Designing a minibinder for a sigma-70 region 4 protein

The target was an RNA polymerase sigma-70 region 4 domain-containing protein from Lachnospiraceae.

Target sequence: MKVSSYMKAQRYLGSPHSIKREIAQLQESKQYFLERASSITVPVDRIKVQTSTTADMVGDGVTNARSLDEEIDRLYSVLWKRENNIMKMIRHMHDVNYMQVLFKVYIQGKTIKQASQEMGRSYNFVLDVHKKALAEFDKRYSSFLHGKKKEVEENEIL

Starting binder sequence: NEELEKILKEISNSKNNREAYAAFAKFQDVMFKMPPSEEAEEYYRKMDEVMSDFFKRIAEEEEEEE

This is the structural model for those sequences.
Amino acid sequence: MKVSSYMKAQRYLGSPHSIKREIAQLQESKQYFLERASSITVPVDRIKVQTSTTADMVGDGVTNARSLDEEIDRLYSVLWKRENNIMKMIRHMHDVNYMQVLFKVYIQGKTIKQASQEMGRSYNFVLDVHKKALAEFDKRYSSFLHGKKKEVEENEIL
Amino acid sequence: NEELEKILKEISNSKNNREAYAAFAKFQDVMFKMPPSEEAEEYYRKMDEVMSDFFKRIAEEEEEEE
Repeated sequence: MKVSSYMKAQRYLGSPHSIKREIAQLQESKQYFLERASSITVPVDRIKVQTSTTADMVGDGVTNARSLDEEIDRLYSVLWKRENNIMKMIRHMHDVNYMQVLFKVYIQGKTIKQASQEMGRSYNFVLDVHKKALAEFDKRYSSFLHGKKKEVEENEIL
Repeated sequence: NEELEKILKEISNSKNNREAYAAFAKFQDVMFKMPPSEEAEEYYRKMDEVMSDFFKRIAEEEEEEE
């Protein structure tokens, strides 16, 4: 297996997508717990008293959903800060094609094919630009990607 | 910039993270089209402030619901 010299750049640039995936997973888990809690029905015209098992299930579901809300909020904050920082980094690269391809792929979530269509360039041109843009990003931001500044930002992500 | 001001207001009025993030994505699209400038840096500063205020408001609202 080849070890890419751009692995840290790809990981950092791809981190918004990873964060979005984690948020989606937590939102799905939250929905599951809320649906479990809401499916526990106590007949209004017969019993006001919940059994301890029923109360535990409703309480656990609500507590788990609230805990997920806090983590989802944290991940949105991290996502916003990460995308904002990536945008600032991309804008300072000074090559218009590099900026366009990195923005479309890593911020807008587009494929190389979609990016090429939007740029009015061939697929192979954009594929080559993507490779060069990763190399330039890794070179330009090497101290951040391999140094102490990355530690500060990663402390806000799992 | 009229479009950017509208987006900042949209974030400020957002009810939840999904709405705020969707508006933030619009902000990024507009900012990407702007050339580097002092105006662009001022809007990044304004966005930092608006998002900070949003997260504070959401946290406060969740505490009140409990």

All structures and outcomes described here were predicted by computation, and none was measured in an experiment.

Round 1 made the mutation I58N, which yielded a binder predicted to grip the target less firmly than the reference, meaning the best design so far and here the starting one. Ile58, in the binder's third helix, only grazed the target's Asp73, and asparagine did the same, so the contacts did not explain the loss. Asparagine is polar and a poor helix former, and may have unsettled the binder itself. The mutation was dropped.

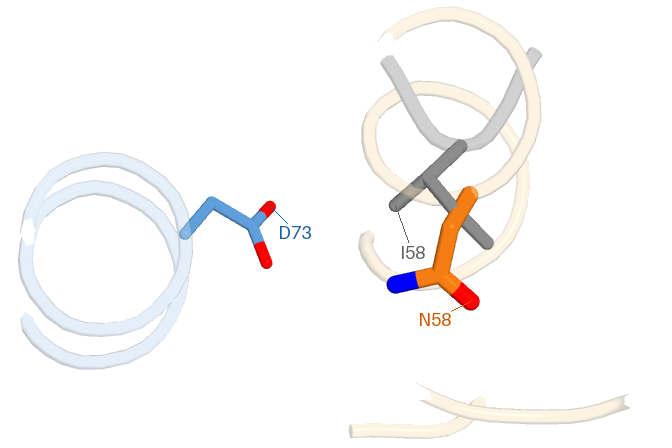
I58N beside target Asp73, with the old side chain in gray, the new one in orange and the target in blue. Dashes in these pictures mark polar contacts in a single prediction; the discussion ignores those that don't recur across predictions.

Round 2 combined F24L and D48L, and the predicted binding verdict was strongly unfavorable. In the reference, Phe24 in the binder's second helix lay against the target's Trp80 and Asn84, while Asp48 in the third helix touched the same tryptophan and hydrogen bonded to the same asparagine. The variant could not be placed reliably on the target, leaving no new contacts to interpret. Changing both residues may have disrupted the fit around Trp80, but this round alone could not divide the blame. The pair was discarded.

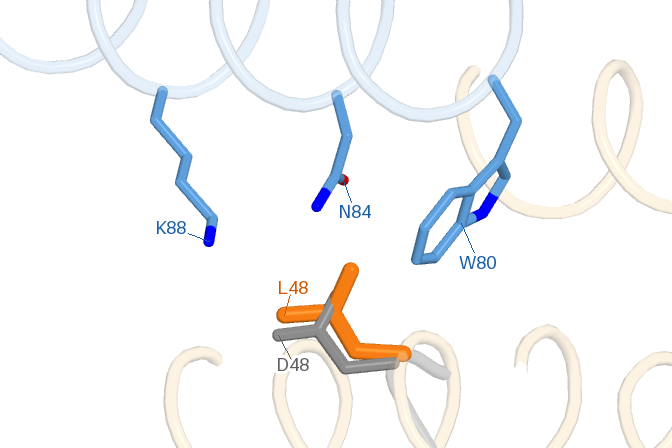
D48L with target Trp80, Asn84 and Lys88, the variant superimposed on the earlier design's pose.

In round 3, Y21L appeared in the model to leave the binder worse at binding the target. Tyr21, in the binder's second helix, had hydrogen bonded to the target's Lys20 and Glu83 and rested against its Tyr76 and Leu79. Leucine kept Tyr76 and reached the target's Trp80, but gave up the rest. A backbone hydrogen bond from binder Met31 to target Arg91 also disappeared. The site probably suited tyrosine because it offered both a nonpolar surface for the ring and polar partners for the hydroxyl. Tyr21 stayed.

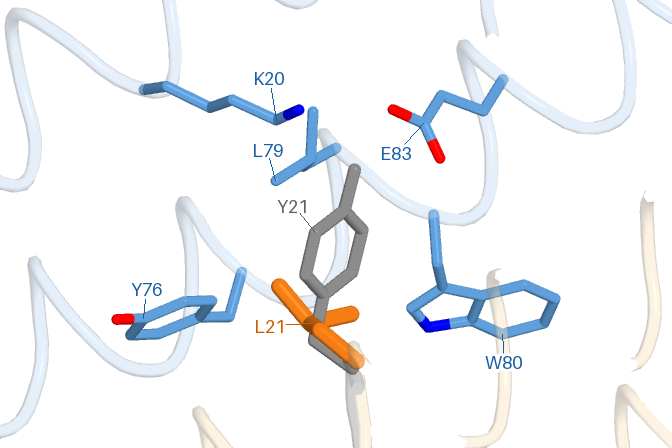
Y21L among target Lys20, Tyr76, Leu79, Trp80 and Glu83.

Round 4 paired F24V with M34Q, giving a binder expected to hold the target less firmly than the reference. At binder position 24, valine still met the target's Trp80 but no longer reached its Asn84. In the loop after the binder's second helix, Met34 had made a backbone hydrogen bond to target Arg91, whereas glutamine found no lasting contact. Valine is small and branched near the backbone, so it may have served both the interface and the helix poorly, although the loop change could also have been responsible. Neither mutation was kept.

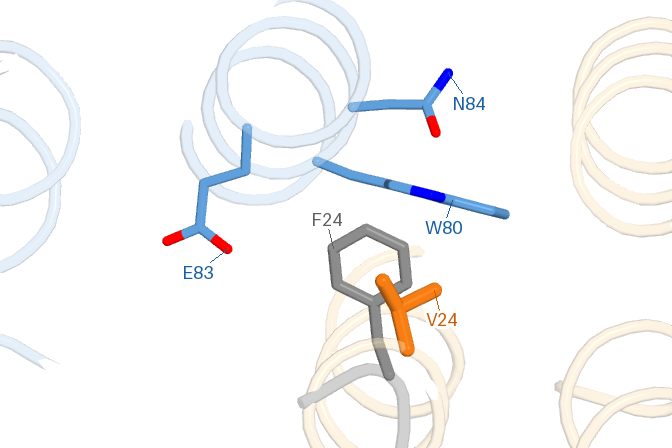
F24V next to target Trp80, Glu83 and Asn84.

For I58Q, in round 5, the computed verdict on binding was neutral. Like isoleucine, glutamine only brushed the target's Asp73. Elsewhere, target Arg91 exchanged its hydrogen bonds to the backbone of binder Met31 and Met34 for a salt bridge with binder Glu41. Set beside round 1, this suggested that polarity itself was acceptable at position 58, and that asparagine's shorter reach or weaker helix preference had mattered. The reference was unchanged.

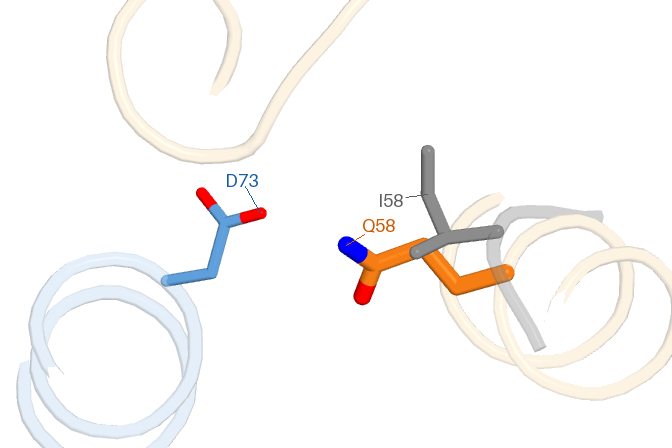
I58Q near target Asp73, with the old binder superimposed on the new pose.

Round 6 tested F24L alone, which in the model left binding no better or worse. Leucine kept the contact with target Trp80 and lost that with target Asn84, which now hydrogen bonded to binder Gln28 instead of binder Asp48. An aromatic ring therefore seemed dispensable at position 24. The result also pointed to D48L, alone or in combination with F24L, as the source of the large loss in round 2. Since the Asp48 hydrogen bond vanished here at no net cost, that bond alone was unlikely to be the explanation. Phe24 was retained.

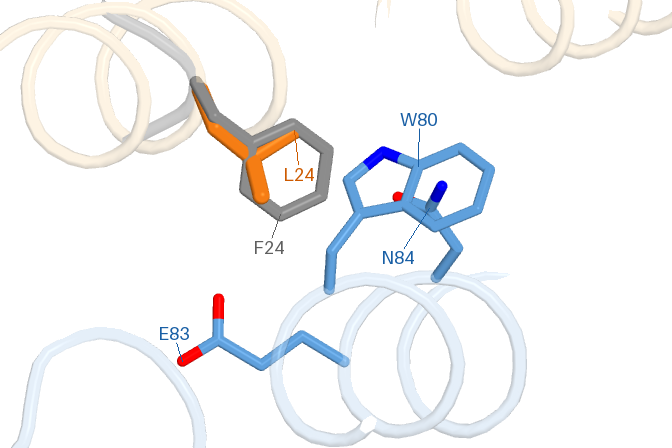
F24L facing target Trp80, Glu83 and Asn84.

Round 7 introduced F32M and P36V, yielding a binder predicted to grip the target more firmly than the reference. Phe32, in the binder's second helix, had leaned on the target's Met99, Gln100 and Phe103. Methionine settled against the target's Met87, Met99 and Phe103, a nonpolar patch that a flexible side chain might follow more closely than a rigid ring. In the binder's loop, Pro36 had scarcely reached target Arg91, whereas valine lay against both Arg91 and the adjacent His92. The backbone of binder Pro35 also gained a hydrogen bond to that arginine. Either mutation could have supplied the benefit, and both were carried forward in the new reference.

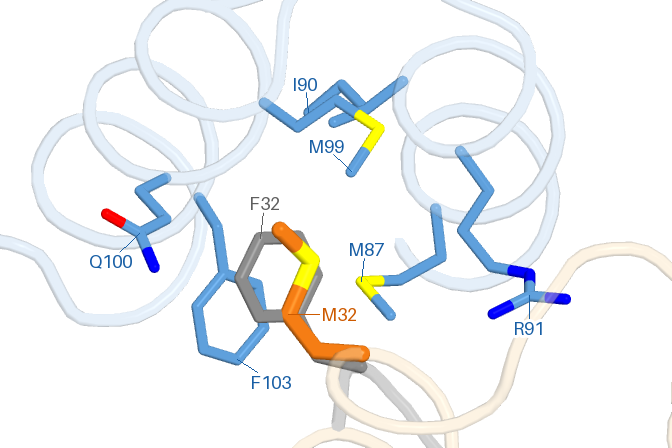
F32M among target Met87, Ile90, Arg91, Met99, Gln100 and Phe103.

Round 8 brought F24K together with E41D, and the predicted binding verdict was unfavorable. Lysine at binder position 24 stayed against target Trp80 and formed a salt bridge with target Glu83, but lost the contact with target Asn84. In the binder's third helix, Glu41 had lightly touched target His92, and the shorter aspartate made no persistent contact. Stripping water from a lysine at an interface can cost more than a salt bridge returns, which may have happened here, though E41D was not tested separately. Both were dropped.

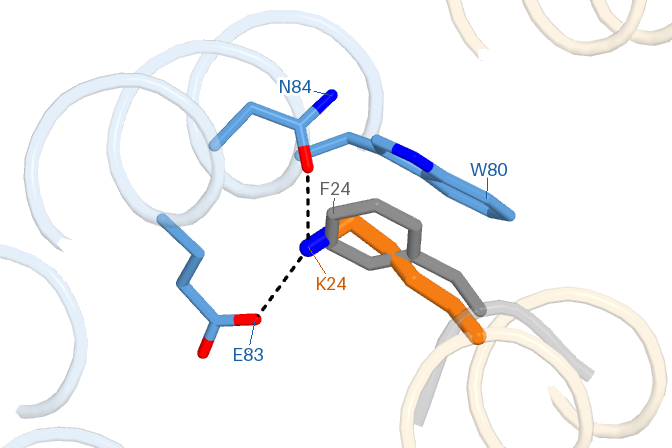
F24K alongside target Trp80, Glu83 and Asn84.

In round 9, M51F appeared to make no real difference to modelled binding. Met51, in the binder's third helix, rested on the target's Trp80, and so did phenylalanine. That tryptophan gained a contact with binder Met47 and lost one with binder Phe55, so the new ring seemed to redistribute the packing without improving it. The reference kept Met51.

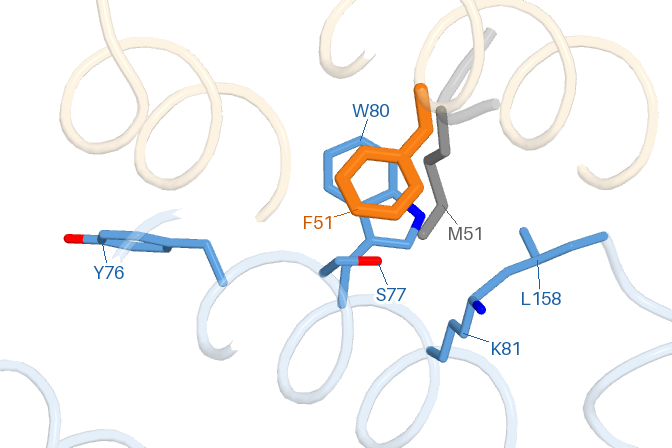
M51F with target Tyr76, Ser77, Trp80 and Lys81.

Round 10 made Y44T, producing a binder expected to hold the target more firmly than the reference. Tyr44, in the binder's third helix, had touched the target's Asn84, Lys88 and Arg91, while threonine touched only Lys88. Farther along the interface, binder Asn17 drew against target Asp73 and gained hydrogen bonds involving the backbone, although binder Tyr21 and Phe55 each gave up some packing. Binder Glu62 also ceased to sit near the like charge of Asp73. Removing a bulky ring may thus have let the whole binder seat itself more comfortably. Y44T joined F32M and P36V in the reference.

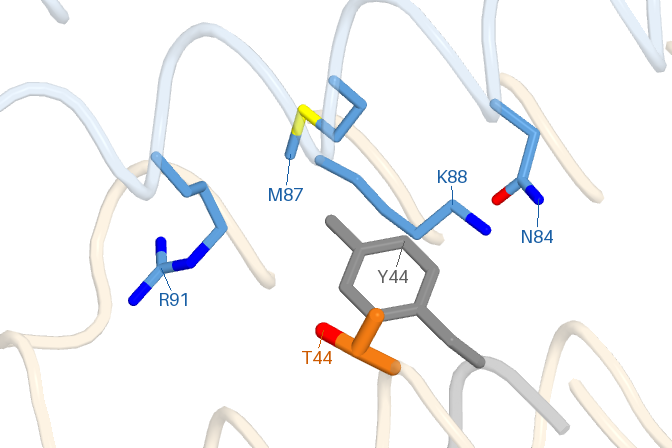
Y44T beside target Asn84, Met87, Lys88 and Arg91.

For Q28G with M51Y, in round 11, the computed verdict on binding was unfavorable. Gln28, in the binder's second helix, had hydrogen bonded to the target's Glu83 and lain against its Met87 and Phe103. Glycine lost the bond and hardly reached the other residues. Binder Met51 by now contacted the target's Trp80, Lys81 and Asn84, and tyrosine did not keep Asn84. Glycine removes a side chain and tends to loosen a helix, but either mutation could have caused the decline. The pair was set aside.

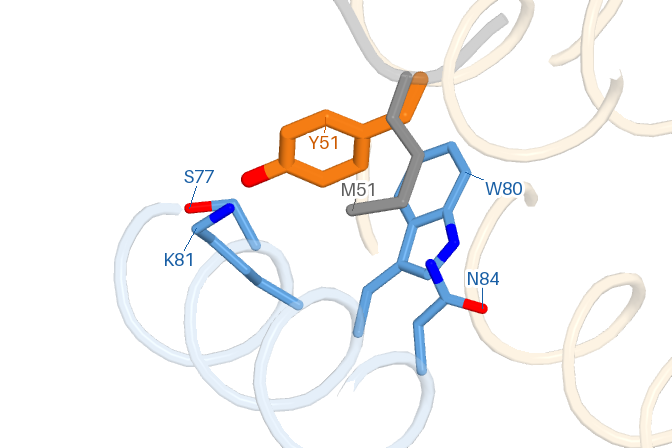
M51Y with target Ser77, Trp80, Lys81 and Asn84.

Round 12 isolated M51Y, which in the model left the binder worse at binding the target. Tyrosine again kept target Trp80 and Lys81 while losing Asn84. In addition, binder Phe55 came away from target Ser77 and Trp80, and binder Met32 from target Met87. Phenylalanine had been tolerated in round 9, so the difficulty may have been the added hydroxyl, or less room for a ring after Y44T. Because M51Y was enough to cause a loss, the effect of Q28G remained unknown. Met51 stayed.

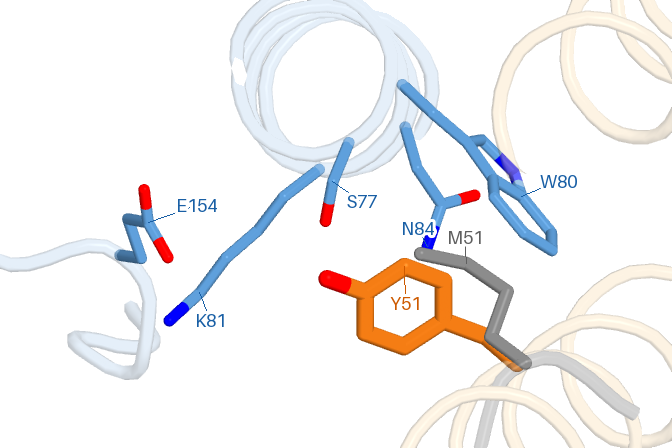
M51Y near target Ser77, Trp80, Lys81, Asn84 and Glu154.

Round 13 tried E38P, giving a binder predicted to grip the target about as firmly as the reference. Neither glutamate nor proline at this binder position made lasting contact with the target. Proline usually disrupts helices, but position 38 lay at the start of the third helix, where it is often accommodated. The mutation was not adopted.

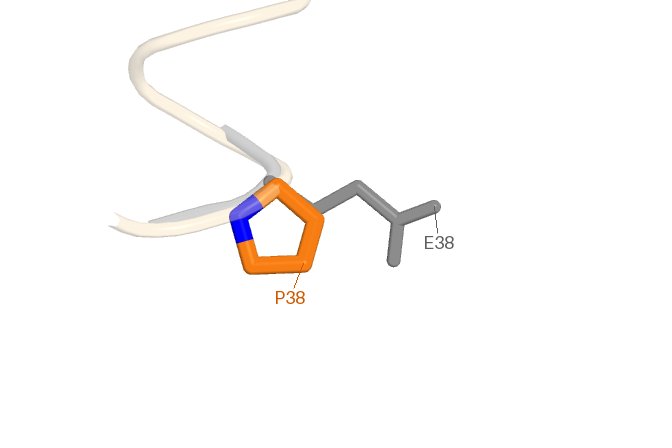
E38P, with no target residue near enough to be drawn.

Round 14 combined M32Y and M51A, and the predicted binding verdict was neutral. Tyrosine at binder position 32 preserved the contacts with target Met87 and Phe103 and the backbone hydrogen bond to target Gln100. It traded packing against the target's Met99 for Gln100 and added a hydrogen bond to its Lys104. Alanine at binder position 51 still touched target Trp80 but fell short of Lys81 and Asn84, and binder Glu41 lost its hydrogen bond to target His92. A gain may have offset a loss, or both mutations may have mattered little. The reference stood.

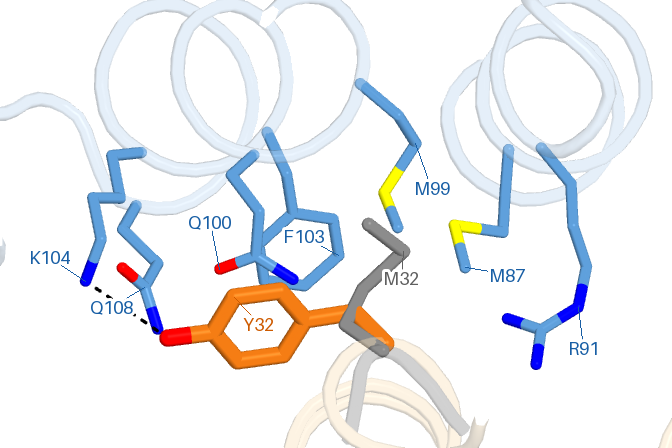
M32Y among target Met87, Met99, Gln100, Phe103 and Lys104.

In round 15, A40S with M51F appeared to weaken modelled binding. Ala40, in the binder's third helix, had only skimmed target Arg91, and serine formed a hydrogen bond to it. Phenylalanine at binder position 51 kept target Trp80 and Lys81 but lost Asn84, as tyrosine had. Binder Met47 also left Trp80, and binder Arg18 lost its backbone hydrogen bond to target Asp73. M51F had been neutral before Y44T, so either a ring fitted less well in the newer reference or serine carried a cost despite its new bond. Neither was kept.

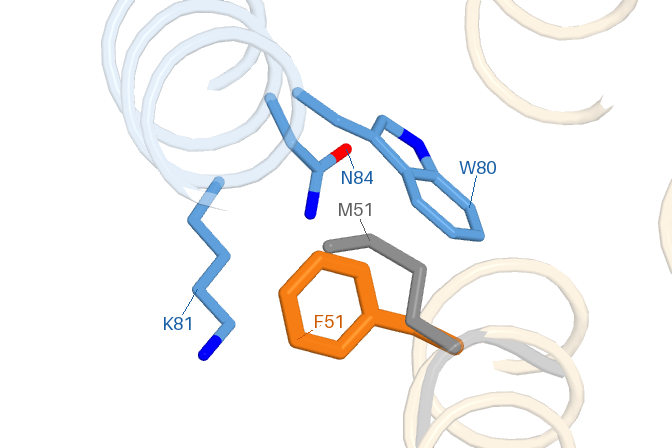
M51F next to target Trp80, Lys81 and Asn84.

Round 16 made E62K, yielding a binder expected to hold the target about as firmly as the reference. Neither side chain, late in the binder's third helix, engaged the target steadily. Glu62 had already ceased to lie near target Asp73 in round 10, so there was probably little repulsion for a charge reversal to relieve. The mutation was not carried forward.

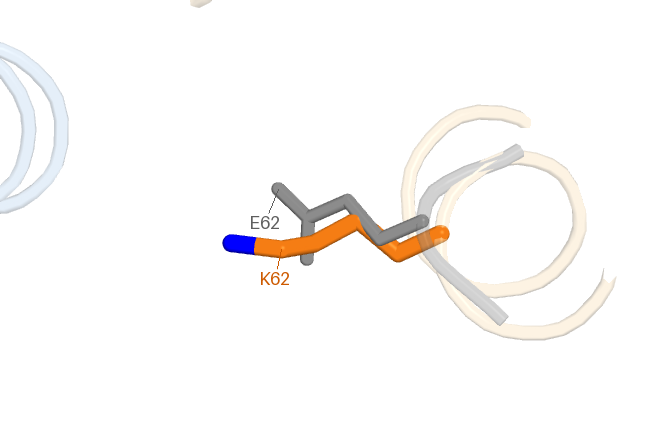
E62K, with no target residue within drawing distance.

The best design overall was the one from round 10, carrying F32M, P36V and Y44T. It was predicted to bind far better than the starting design, and its interface was modelled with confidence.

Final binder sequence: NEELEKILKEISNSKNNREAYAAFAKFQDVMMKMPVSEEAEEYTRKMDEVMSDFFKRIAEEEEEEE

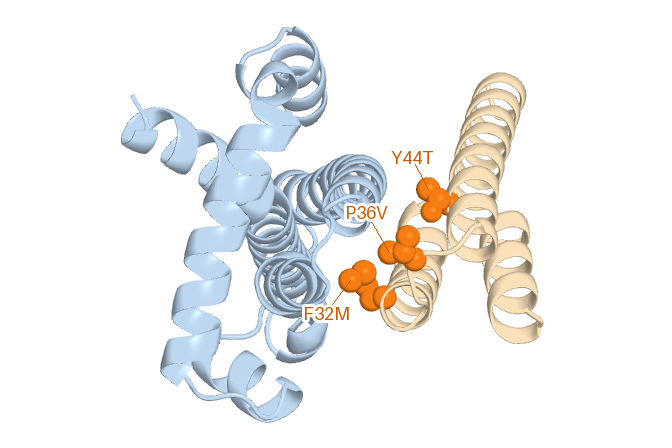
The whole final complex, with the target in pale blue, the binder in pale orange and the side chains that differ from the start as orange spheres.

Taken together, the predictions favored a binder that surrounded the target's Trp80 with largely nonpolar side chains, here Ile11, Ala20, Tyr21, Phe24, Met47, Met51, Phe54 and Phe55. Binder position 21 was best served by tyrosine, which combined packing with a hydrogen bond to target Glu83. Position 24 accepted a sizeable hydrophobic residue, phenylalanine or leucine, and flexible methionine was the safest choice at 51. Polar contacts bordered this core, with binder Asn17 meeting target Asp73, binder Gln28 meeting target Glu83, and binder Asp48 meeting target Asn84 and Lys88.

The predictions also favored the smaller threonine over tyrosine at binder position 44, and the pairing of binder Met32 and Val36, with the methionine against the target's Met87, Met99 and Phe103 and the loop backbone bonded to its Arg91. They argued against leucine at binder position 21, asparagine at 58 and tyrosine at 51. From paired mutations only, they also cautioned against leucine at 48 and valine or lysine at 24. The changes at 38 and 62, away from the target, offered no predicted benefit, and a new hydrogen bond or salt bridge was no guarantee of one when existing packing was lost alongside it.